A nanobody against the toxin RelE

Our target is RelE, an addiction module toxin from Alphaproteobacteria. The site is a largely helical surface near its N-terminus, bordered by its C-terminal tail.

Here is the target: MRVIWAPAALRDIDLIYTYVMAFNPDAAVHLAERLLVTGESLGELPERGRPISGDRRELLIVWPYIIRYRIDGDEVRIMRVRHGRRMPLP

And here is the starting nanobody: QLQLVESGGGLVQAGGSLRLSCTASGSAYSMGWFRQGPGKEREFVAYIDYDEGVTYYADSVKGRFTISRDNAKNTLYLQMNSLKSEDTAVYYCAARKKFVVGRLVWGKGTRVTVSS

A model of the two together, with the target as the first chain:
Amino acid sequence: MRVIWAPAALRDIDLIYTYVMAFNPDAAVHLAERLLVTGESLGELPERGRPISGDRRELLIVWPYIIRYRIDGDEVRIMRVRHGRRMPLP
Amino acid sequence: QLQLVESGGGLVQAGGSLRLSCTASGSAYSMGWFRQGPGKEREFVAYIDYDEGVTYYADSVKGRFTISRDNAKNTLYLQMNSLKSEDTAVYYCAARKKFVVGRLVWGKGTRVTVSS
């Protein structure tokens, strides 16, 4: 399936990267890579995340961050990336 | 390369206002403000994305501080209102050259002192 990142999801990652980079640059790079790679993996494994409602799913593998996405026809649309303990991220 | 120069720090009474500026000498994508108070760790203050559309604030400054940027002047701003003594810190501008890539570039900081 084609993976499409919503602009809001990319901004979520950019904010997270900026925040973590200030304290631990190596952790920030690793986290951003894991989030991007994990999100792209949904093209091959679209049902990897747990269902939450309708066509929407959440992937909790990148603790403490959650990838919120939907399956829409032949596309996986990544909508948000949020911190599981701070709700909601903008 | 990208360099950041902060200005606008100073001494201000509690309840007062101050506006910080950060001029970038080069392309900057994501920009933000951080601060470090006496004897404290550096903490996040505010973030703004490249297109000035999306802002994010630490809970401690929401409703009092406003981040903005002027891409034509390559300048980042922080409007600080209703200042409290706990806002006393060195304020740092930070930026990256590309979206979610590379290390943060830091300014030297500008000191803000809030007297009660």
């Amino acid at each position: 399936m084609r993976v499409i990142w919503a602009p809001a999801a990319l901004r979520d990652i950019d904010l997270i990267y900026t925040y973590v980079m200030a304290f631990n640059p190596d952790a920030a790079v690793h986290l951003a890579e894991r989030l991007l790679v994990t999100g792209e993996s949904l093209g091959e494994l679209p049902e990897r995340g747990r269902p939450i409602s309708g066509d929407r799913r959440e992937l909790l593998i990148v603790w403490p961050y959650i990838i919120r996405y939907r399956i829409d026809g032949d596309e996986v649309r990544i909508m948000r990336v949020r911190h599981g303990r701070r709700m909601p991220l903008p | 390369q990208l360099q950041l120069v902060e200005s606008g720090g100073g001494l201000v009474q509690a309840g007062g206002s101050l506006r910080l500026s950060c001029t970038a000498s080069g392309s900057a994508y994501s920009m933000g403000w951080f601060r470090q108070g006496p004897g404290k760790e550096r903490e996040f203050v505010a973030y703004i994305d490249y297109d000035e559309g999306v802002t994010y604030y630490a809970d401690s400054v929401k409703g009092r501080f406003t981040i903005s940027r002027d891409n034509a002047k390559n300048t980042l701003y922080l409007q600080m209102n209703s200042l409290k003594s706990e806002d006393t810190a060195v304020y740092y501008c930070a930026a990256r050259k590309k979206f979610v890539v590379g290390r943060l570039v830091w300014g030297k900081g500008t000191r803000v002192t809030v007297s009660s």

Nothing here is measured at the bench: structures and binding outcomes alike are computed. Numbering is sequential along each chain, without an antibody scheme. Every replacement is made in the best binder so far, which I'll call the working design.

1. We begin with arginine 96 to proline, which I'd call a predicted loser for binding. The arginine forms a salt bridge with target Asp14, leans on Tyr17 and hydrogen-bonds to Thr18. Proline has neither the charge nor the reach, and the mutant cannot be placed reliably.

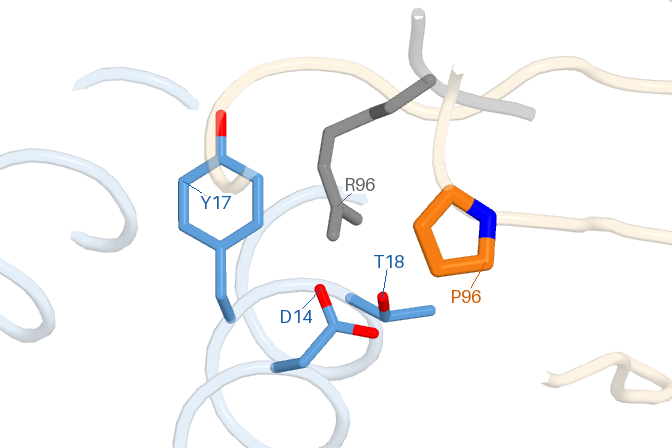
Arginine 96 to proline beside target Asp14, Tyr17 and Thr18, with the old side chain gray, the new one orange and target residues blue. Dashes in these pictures mark polar contacts in a single prediction; the text goes by what most predictions agree on, which may be fewer bonds.

2. Our model estimates that serine 30 to arginine, with phenylalanine 99 to glutamate, diminishes binding. The serine hydrogen-bonds to target Asp14, and the phenylalanine covers Leu10 and Asp14. The new pose is uncertain, but glutamate may be repelled by that aspartate.

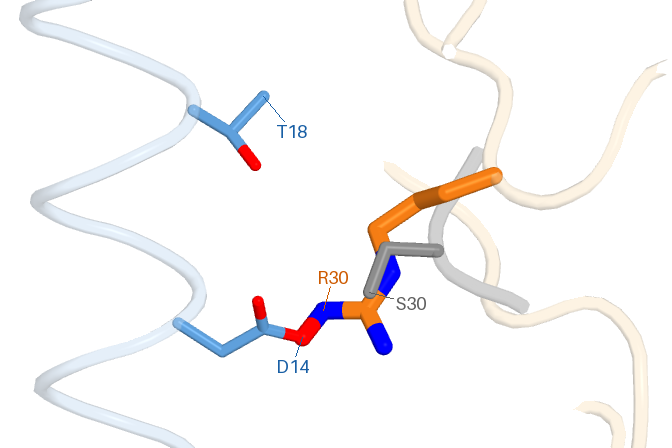
Serine 30 to arginine, near target Asp14 and Thr18.

3. Carrying serine 30 to lysine alone, the binder is predicted to be impaired relative to the working design. No dependable pose emerges. A positive charge near target Asp14 sounds attractive, but perhaps only a short side chain fits where serine makes its hydrogen bond.

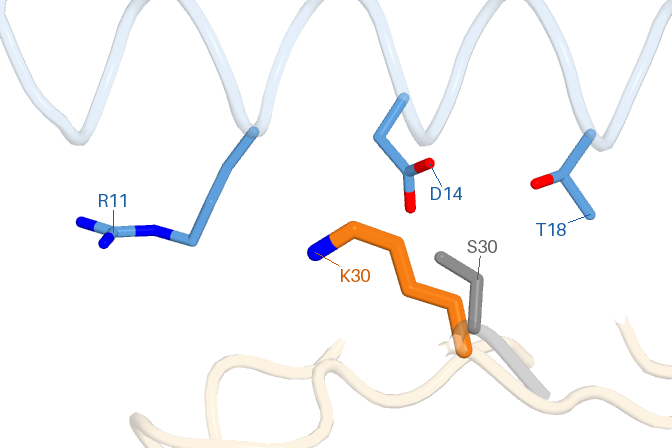
Serine 30 to lysine, laid onto the earlier pose, with target Arg11, Asp14 and Thr18.

4. Arginine 96 to lysine, with valine 101 to phenylalanine, produces far tighter computed binding. Lysine keeps arginine's contacts with target Asp14, Tyr17 and Thr18. Where valine only grazes target Tyr17, phenylalanine settles against Tyr17, Val29, Ala32, Glu33 and Leu36. Filling that largely nonpolar patch plausibly helps, though we cannot separate the two replacements. Both enter the working design.

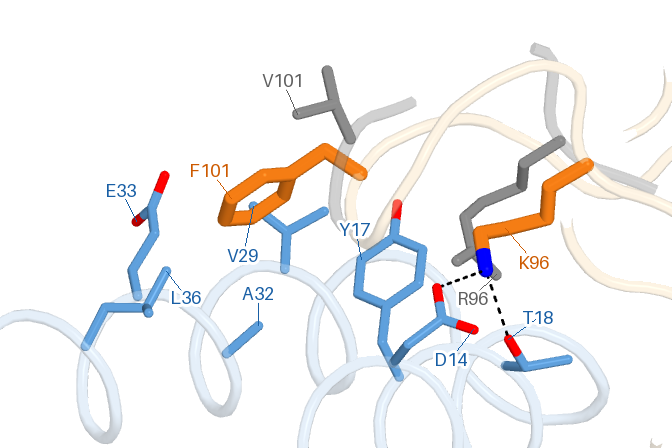
Arginine 96 to lysine and valine 101 to phenylalanine, with target Asp14, Tyr17, Val29, Ala32 and Leu36.

5. According to the prediction, the tyrosine 47 to arginine mutant binds far worse than the working design. Tyrosine hydrogen-bonds to target Asp14 while resting against Leu15 and Thr18. Flexible, charged arginine probably cannot do both jobs, and the pose is left unresolved.

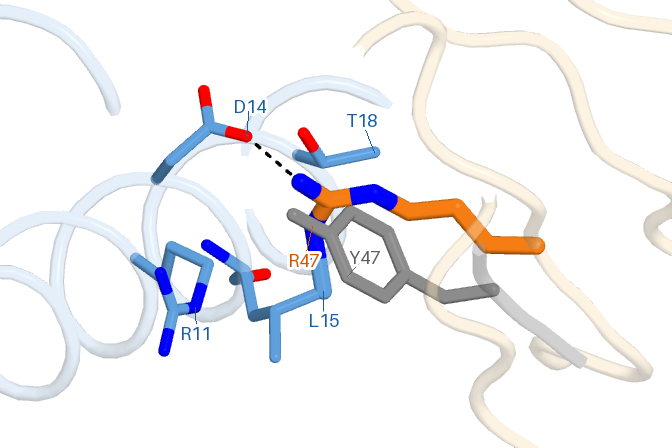
Tyrosine 47 to arginine, with target Arg11, Asp14, Leu15 and Thr18.

6. Next comes phenylalanine 99 to proline with leucine 104 to alanine, which I'd call a heavy loser in predicted binding. Phenylalanine contacts target Leu10 and Asp14, and leucine contacts Met21 and Ala22. There is no trustworthy new pose, but both replacements remove nonpolar surface, and proline may also distort the loop.

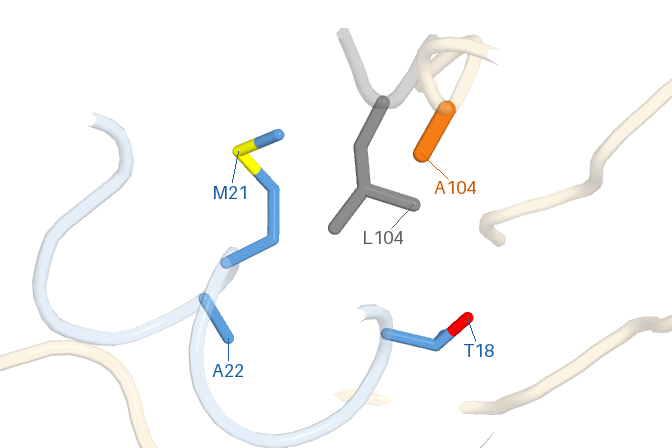
Leucine 104 to alanine, with target Thr18, Met21 and Ala22.

7. Valine 54 to tyrosine, our model estimates, boosts binding. Valine reaches only target Arg11. Tyrosine extends to Asp12 and Leu15 as well, hydrogen-bonding to the side chain and backbone of Asp12. Meanwhile binder Asp51 takes over from Glu52 in pairing with target Arg11. A ring with a polar tip seems to suit this mixed surface, and we carry it forward.

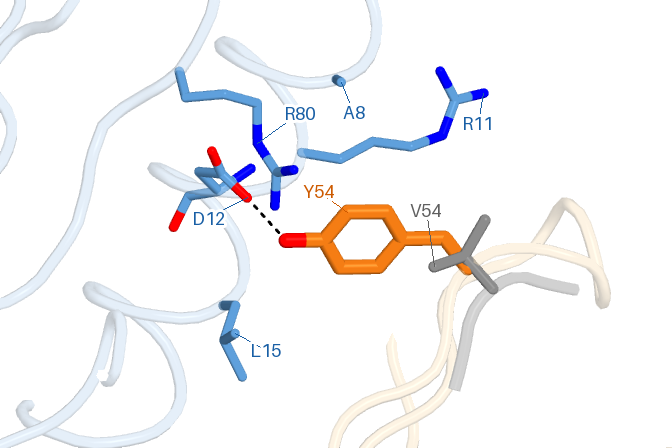
Valine 54 to tyrosine, with target Arg11, Asp12 and Leu15.

8. With tyrosine 54 to arginine and tyrosine 56 to arginine, the binder is expected to be severely impaired. Binder Tyr54 makes the contacts just described, while Tyr56 lies against target Leu15 and the tail at Met87, Pro88 and Leu89. The mutant finds no convincing pose, possibly because it trades both rings for positive charge near target Arg11.

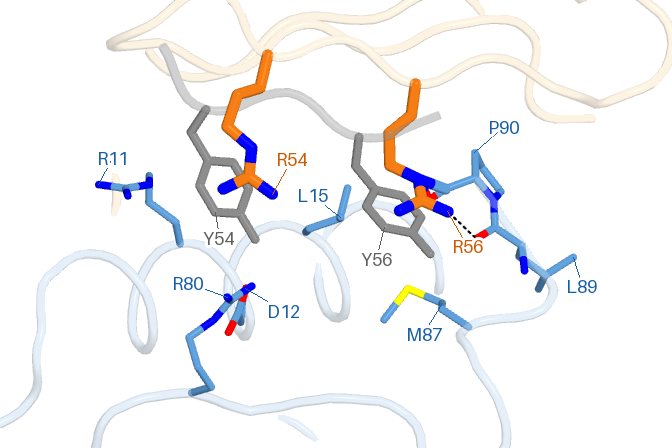
Tyrosines 54 and 56 to arginine, with target Arg11, Asp12, Leu15 and Leu89.

9. Tyrosine 47 to isoleucine, with phenylalanine 99 to methionine, produces far looser modelled binding. Methionine retains the contacts with target Leu10, Arg11 and Asp14. Isoleucine still touches target Leu15 and Thr18, but cannot hydrogen-bond to Asp14. I suspect that missing bond, although methionine and shifted contacts around binder Tyr54 may contribute.

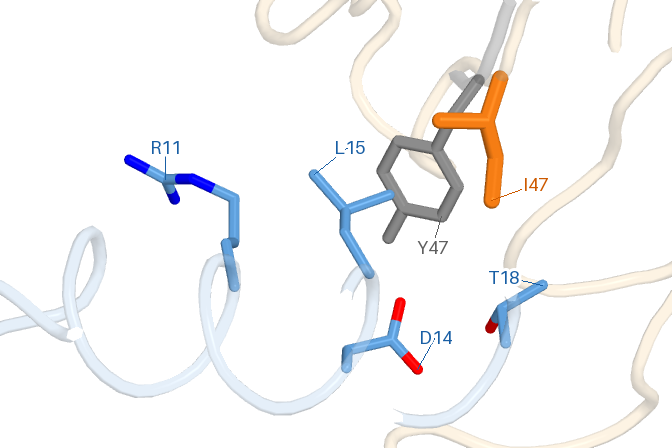
Tyrosine 47 to isoleucine, with target Asp14, Leu15 and Thr18.

10. The mutant with serine 30 to tyrosine and valine 100 to tryptophan is predicted to bind worse than the working design. Tyrosine exchanges serine's bond to target Asp14 for contact with Leu15 and Thr18. Tryptophan gains target Leu10 and Leu36 but leaves Tyr17. Binder Tyr47 also loses its bond to target Asp14, so the added bulk may be disrupting the polar contacts.

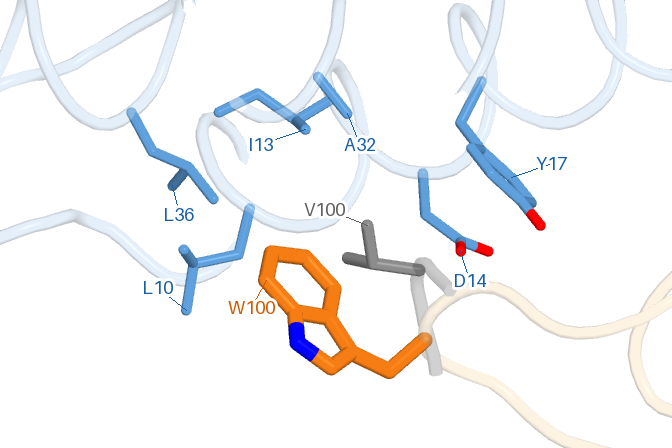
Valine 100 to tryptophan, with target Leu10, Ile13, Asp14, Tyr17 and Leu36.

11. I'd call tyrosine 54 to aspartate, with valine 100 to isoleucine, a loser for computed binding. The short aspartate makes no lasting contact where tyrosine spans target Arg11, Asp12 and Leu15. Isoleucine keeps target Ile13 and Asp14 but loses Tyr17. Either loss could matter.

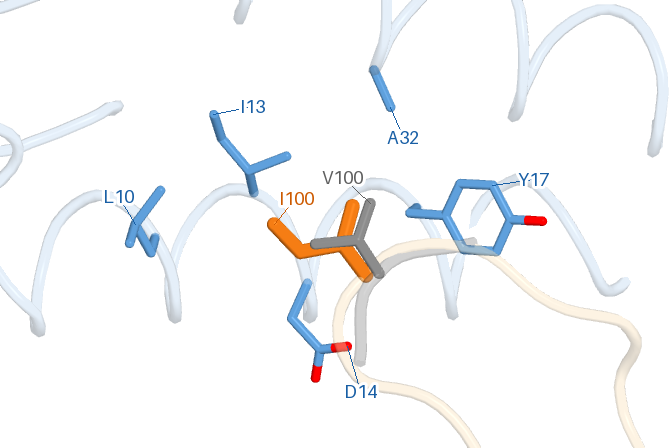
Valine 100 to isoleucine, with target Ile13, Asp14 and Tyr17.

12. For tyrosine 47 to asparagine with lysine 96 to valine, our model estimates sharply diminished binding. Both original residues engage target Asp14, by hydrogen bond and salt bridge respectively. The mutant's placement is uncertain, but valine has no charge, and asparagine is probably too short to stand in for tyrosine.

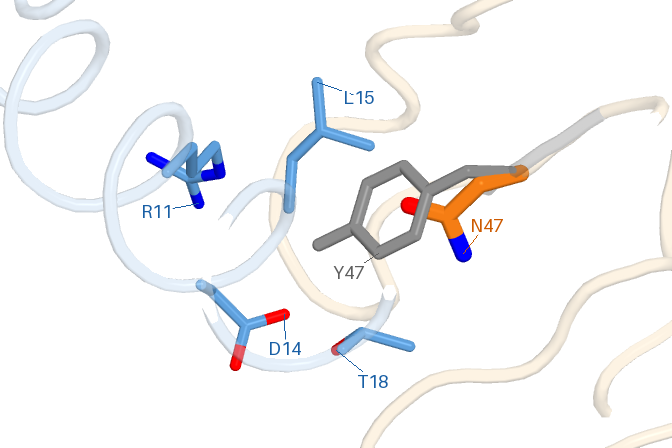
Tyrosine 47 to asparagine, laid onto the earlier pose, with target Asp14, Leu15 and Thr18.

13. Carrying aspartate 49 to asparagine and phenylalanine 99 to asparagine, the binder is greatly impaired in predicted binding. Neutral Asn49 touches target Arg11 without the former salt bridge, and binder Asn99 lets go of target Leu10, Arg11 and Asp14. The pose shifts, and binder Val100 loses its backbone bond to target Asp14.

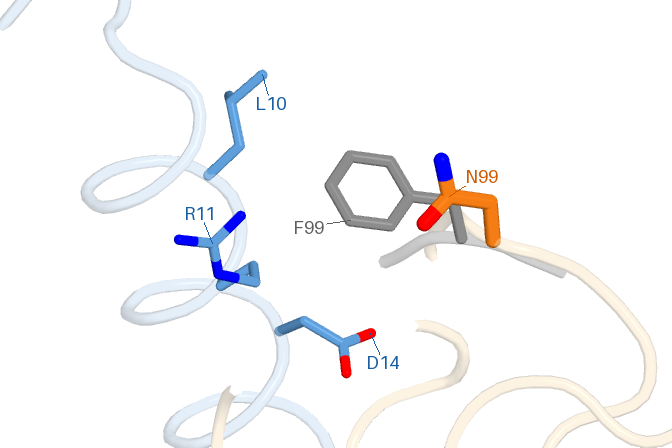
Phenylalanine 99 to asparagine, with target Leu10, Arg11 and Asp14.

14. Lysine 96 to tryptophan, with phenylalanine 101 to methionine, produces much looser computed binding. We give up the charge that pairs with target Asp14 and the ring lodged among target Tyr17, Val29 and Leu36. Without a reliable pose, I can only suggest that tryptophan also crowds the site.

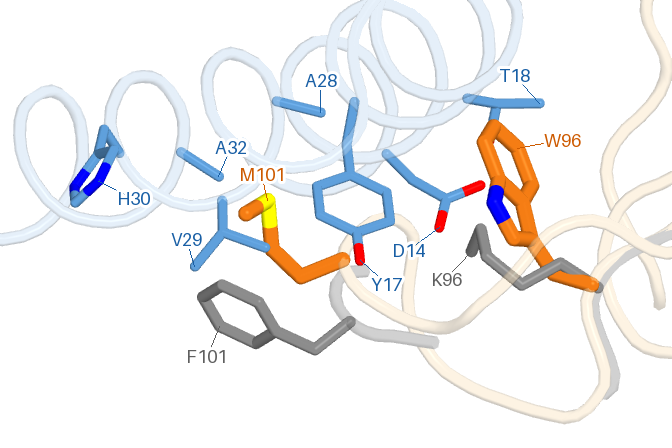
Lysine 96 to tryptophan and phenylalanine 101 to methionine, laid onto the earlier pose, with target Asp14, Tyr17, Val29 and Ala32.

15. According to the prediction, the mutant with tyrosine 50 to tryptophan and glycine 102 to alanine binds better than the working design. Tyrosine has no persistent contact, whereas the larger tryptophan reaches target Arg11 and Asp14. Alanine preserves glycine's backbone hydrogen bond to target Tyr17 and may stiffen the loop. Either could help, and both are kept.

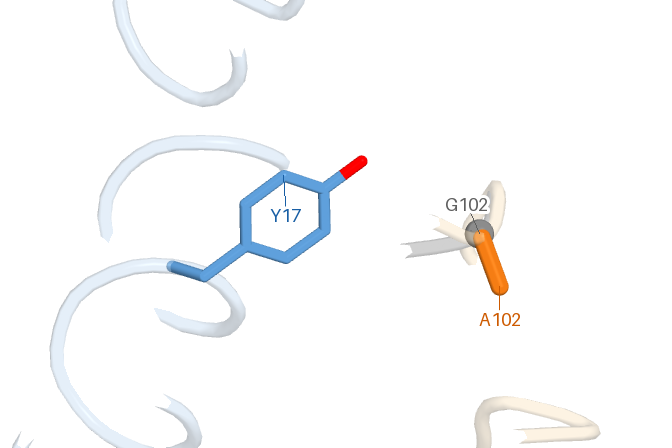
Glycine 102 to alanine, beside target Tyr17.

16. Now take tryptophan 50 to aspartate with leucine 104 to phenylalanine, which I'd call a big loser in modelled binding. Aspartate gives up the ring's contacts with target Arg11 and Asp14. Phenylalanine keeps target Met21 but trades Ala22 for Thr18, and binder Lys96 loses its bond to that threonine. Binder Phe101 also parts from target Tyr17, suggesting a disturbed loop.

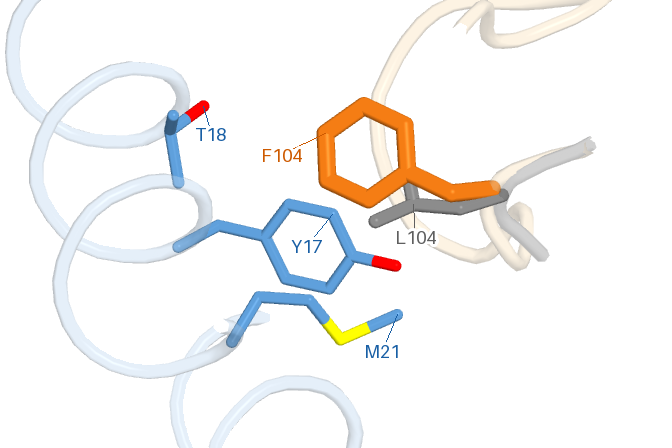
Leucine 104 to phenylalanine, with the old binder laid onto the new pose, beside target Tyr17, Thr18 and Met21.

17. Our model estimates that aspartate 49 to proline, with phenylalanine 101 to isoleucine, greatly diminishes binding. Proline touches target Arg11 but cannot form the salt bridge. Isoleucine retains target Tyr17 and Ala32 while falling short of Val29, Glu33 and Leu36. Lost charge and lost reach may both count.

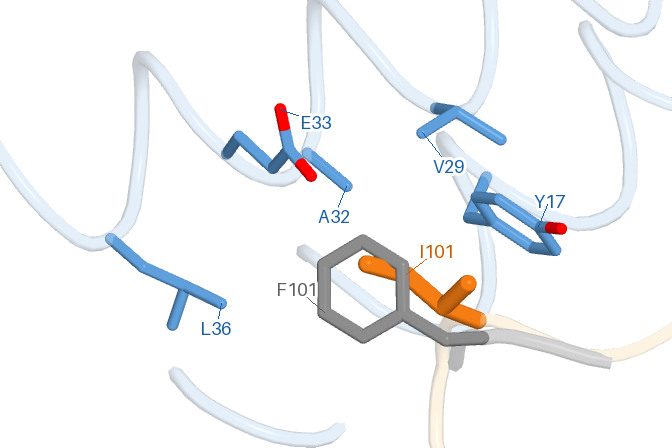
Phenylalanine 101 to isoleucine, with target Tyr17, Val29, Ala32, Glu33 and Leu36.

The best design overall is mutant 15, which carries Trp50, Tyr54, Lys96, Phe101 and Ala102. It is predicted to bind far better than the start, with a confidently modelled interface.

Here is its sequence: QLQLVESGGGLVQAGGSLRLSCTASGSAYSMGWFRQGPGKEREFVAYIDWDEGYTYYADSVKGRFTISRDNAKNTLYLQMNSLKSEDTAVYYCAAKKKFVFARLVWGKGTRVTVSS

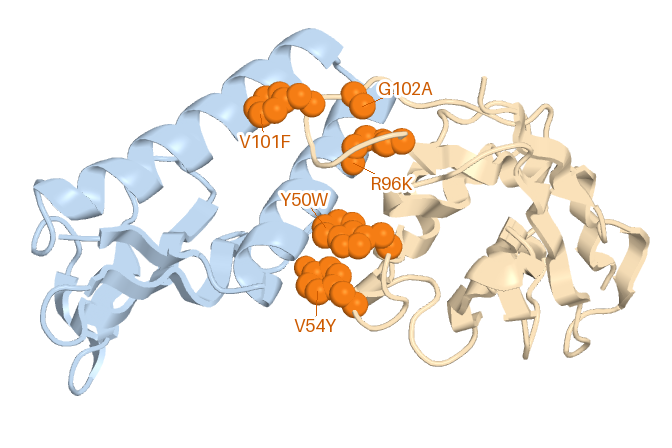
The final complex, with the target pale blue, the binder pale orange and side chains that differ from the start as orange spheres.

So what does this target want? Around target Asp14, the predictions favor a small hydrogen-bonding serine at binder position 30, tyrosine at 47 and a positive side chain at 96. Facing target Arg11, they favor the binder's acidic Asp49, accompanied by Asp51, and the aromatic Trp50 and Tyr54. Of the retained replacements, only Tyr54 is supported by a gain on its own.

For the nonpolar surfaces, they favor binder Phe99 against target Leu10, binder Phe101 between target Tyr17 and Leu36, and binder Tyr56 by the tail, with moderately sized aliphatic side chains at 100 and 104 and a small one at 102. Bearing in mind that many replacements come in pairs, the predictions argue against bulk at 30, removing the charge at 49 or 96, and exchanging the interface rings for charged, smaller or more flexible side chains.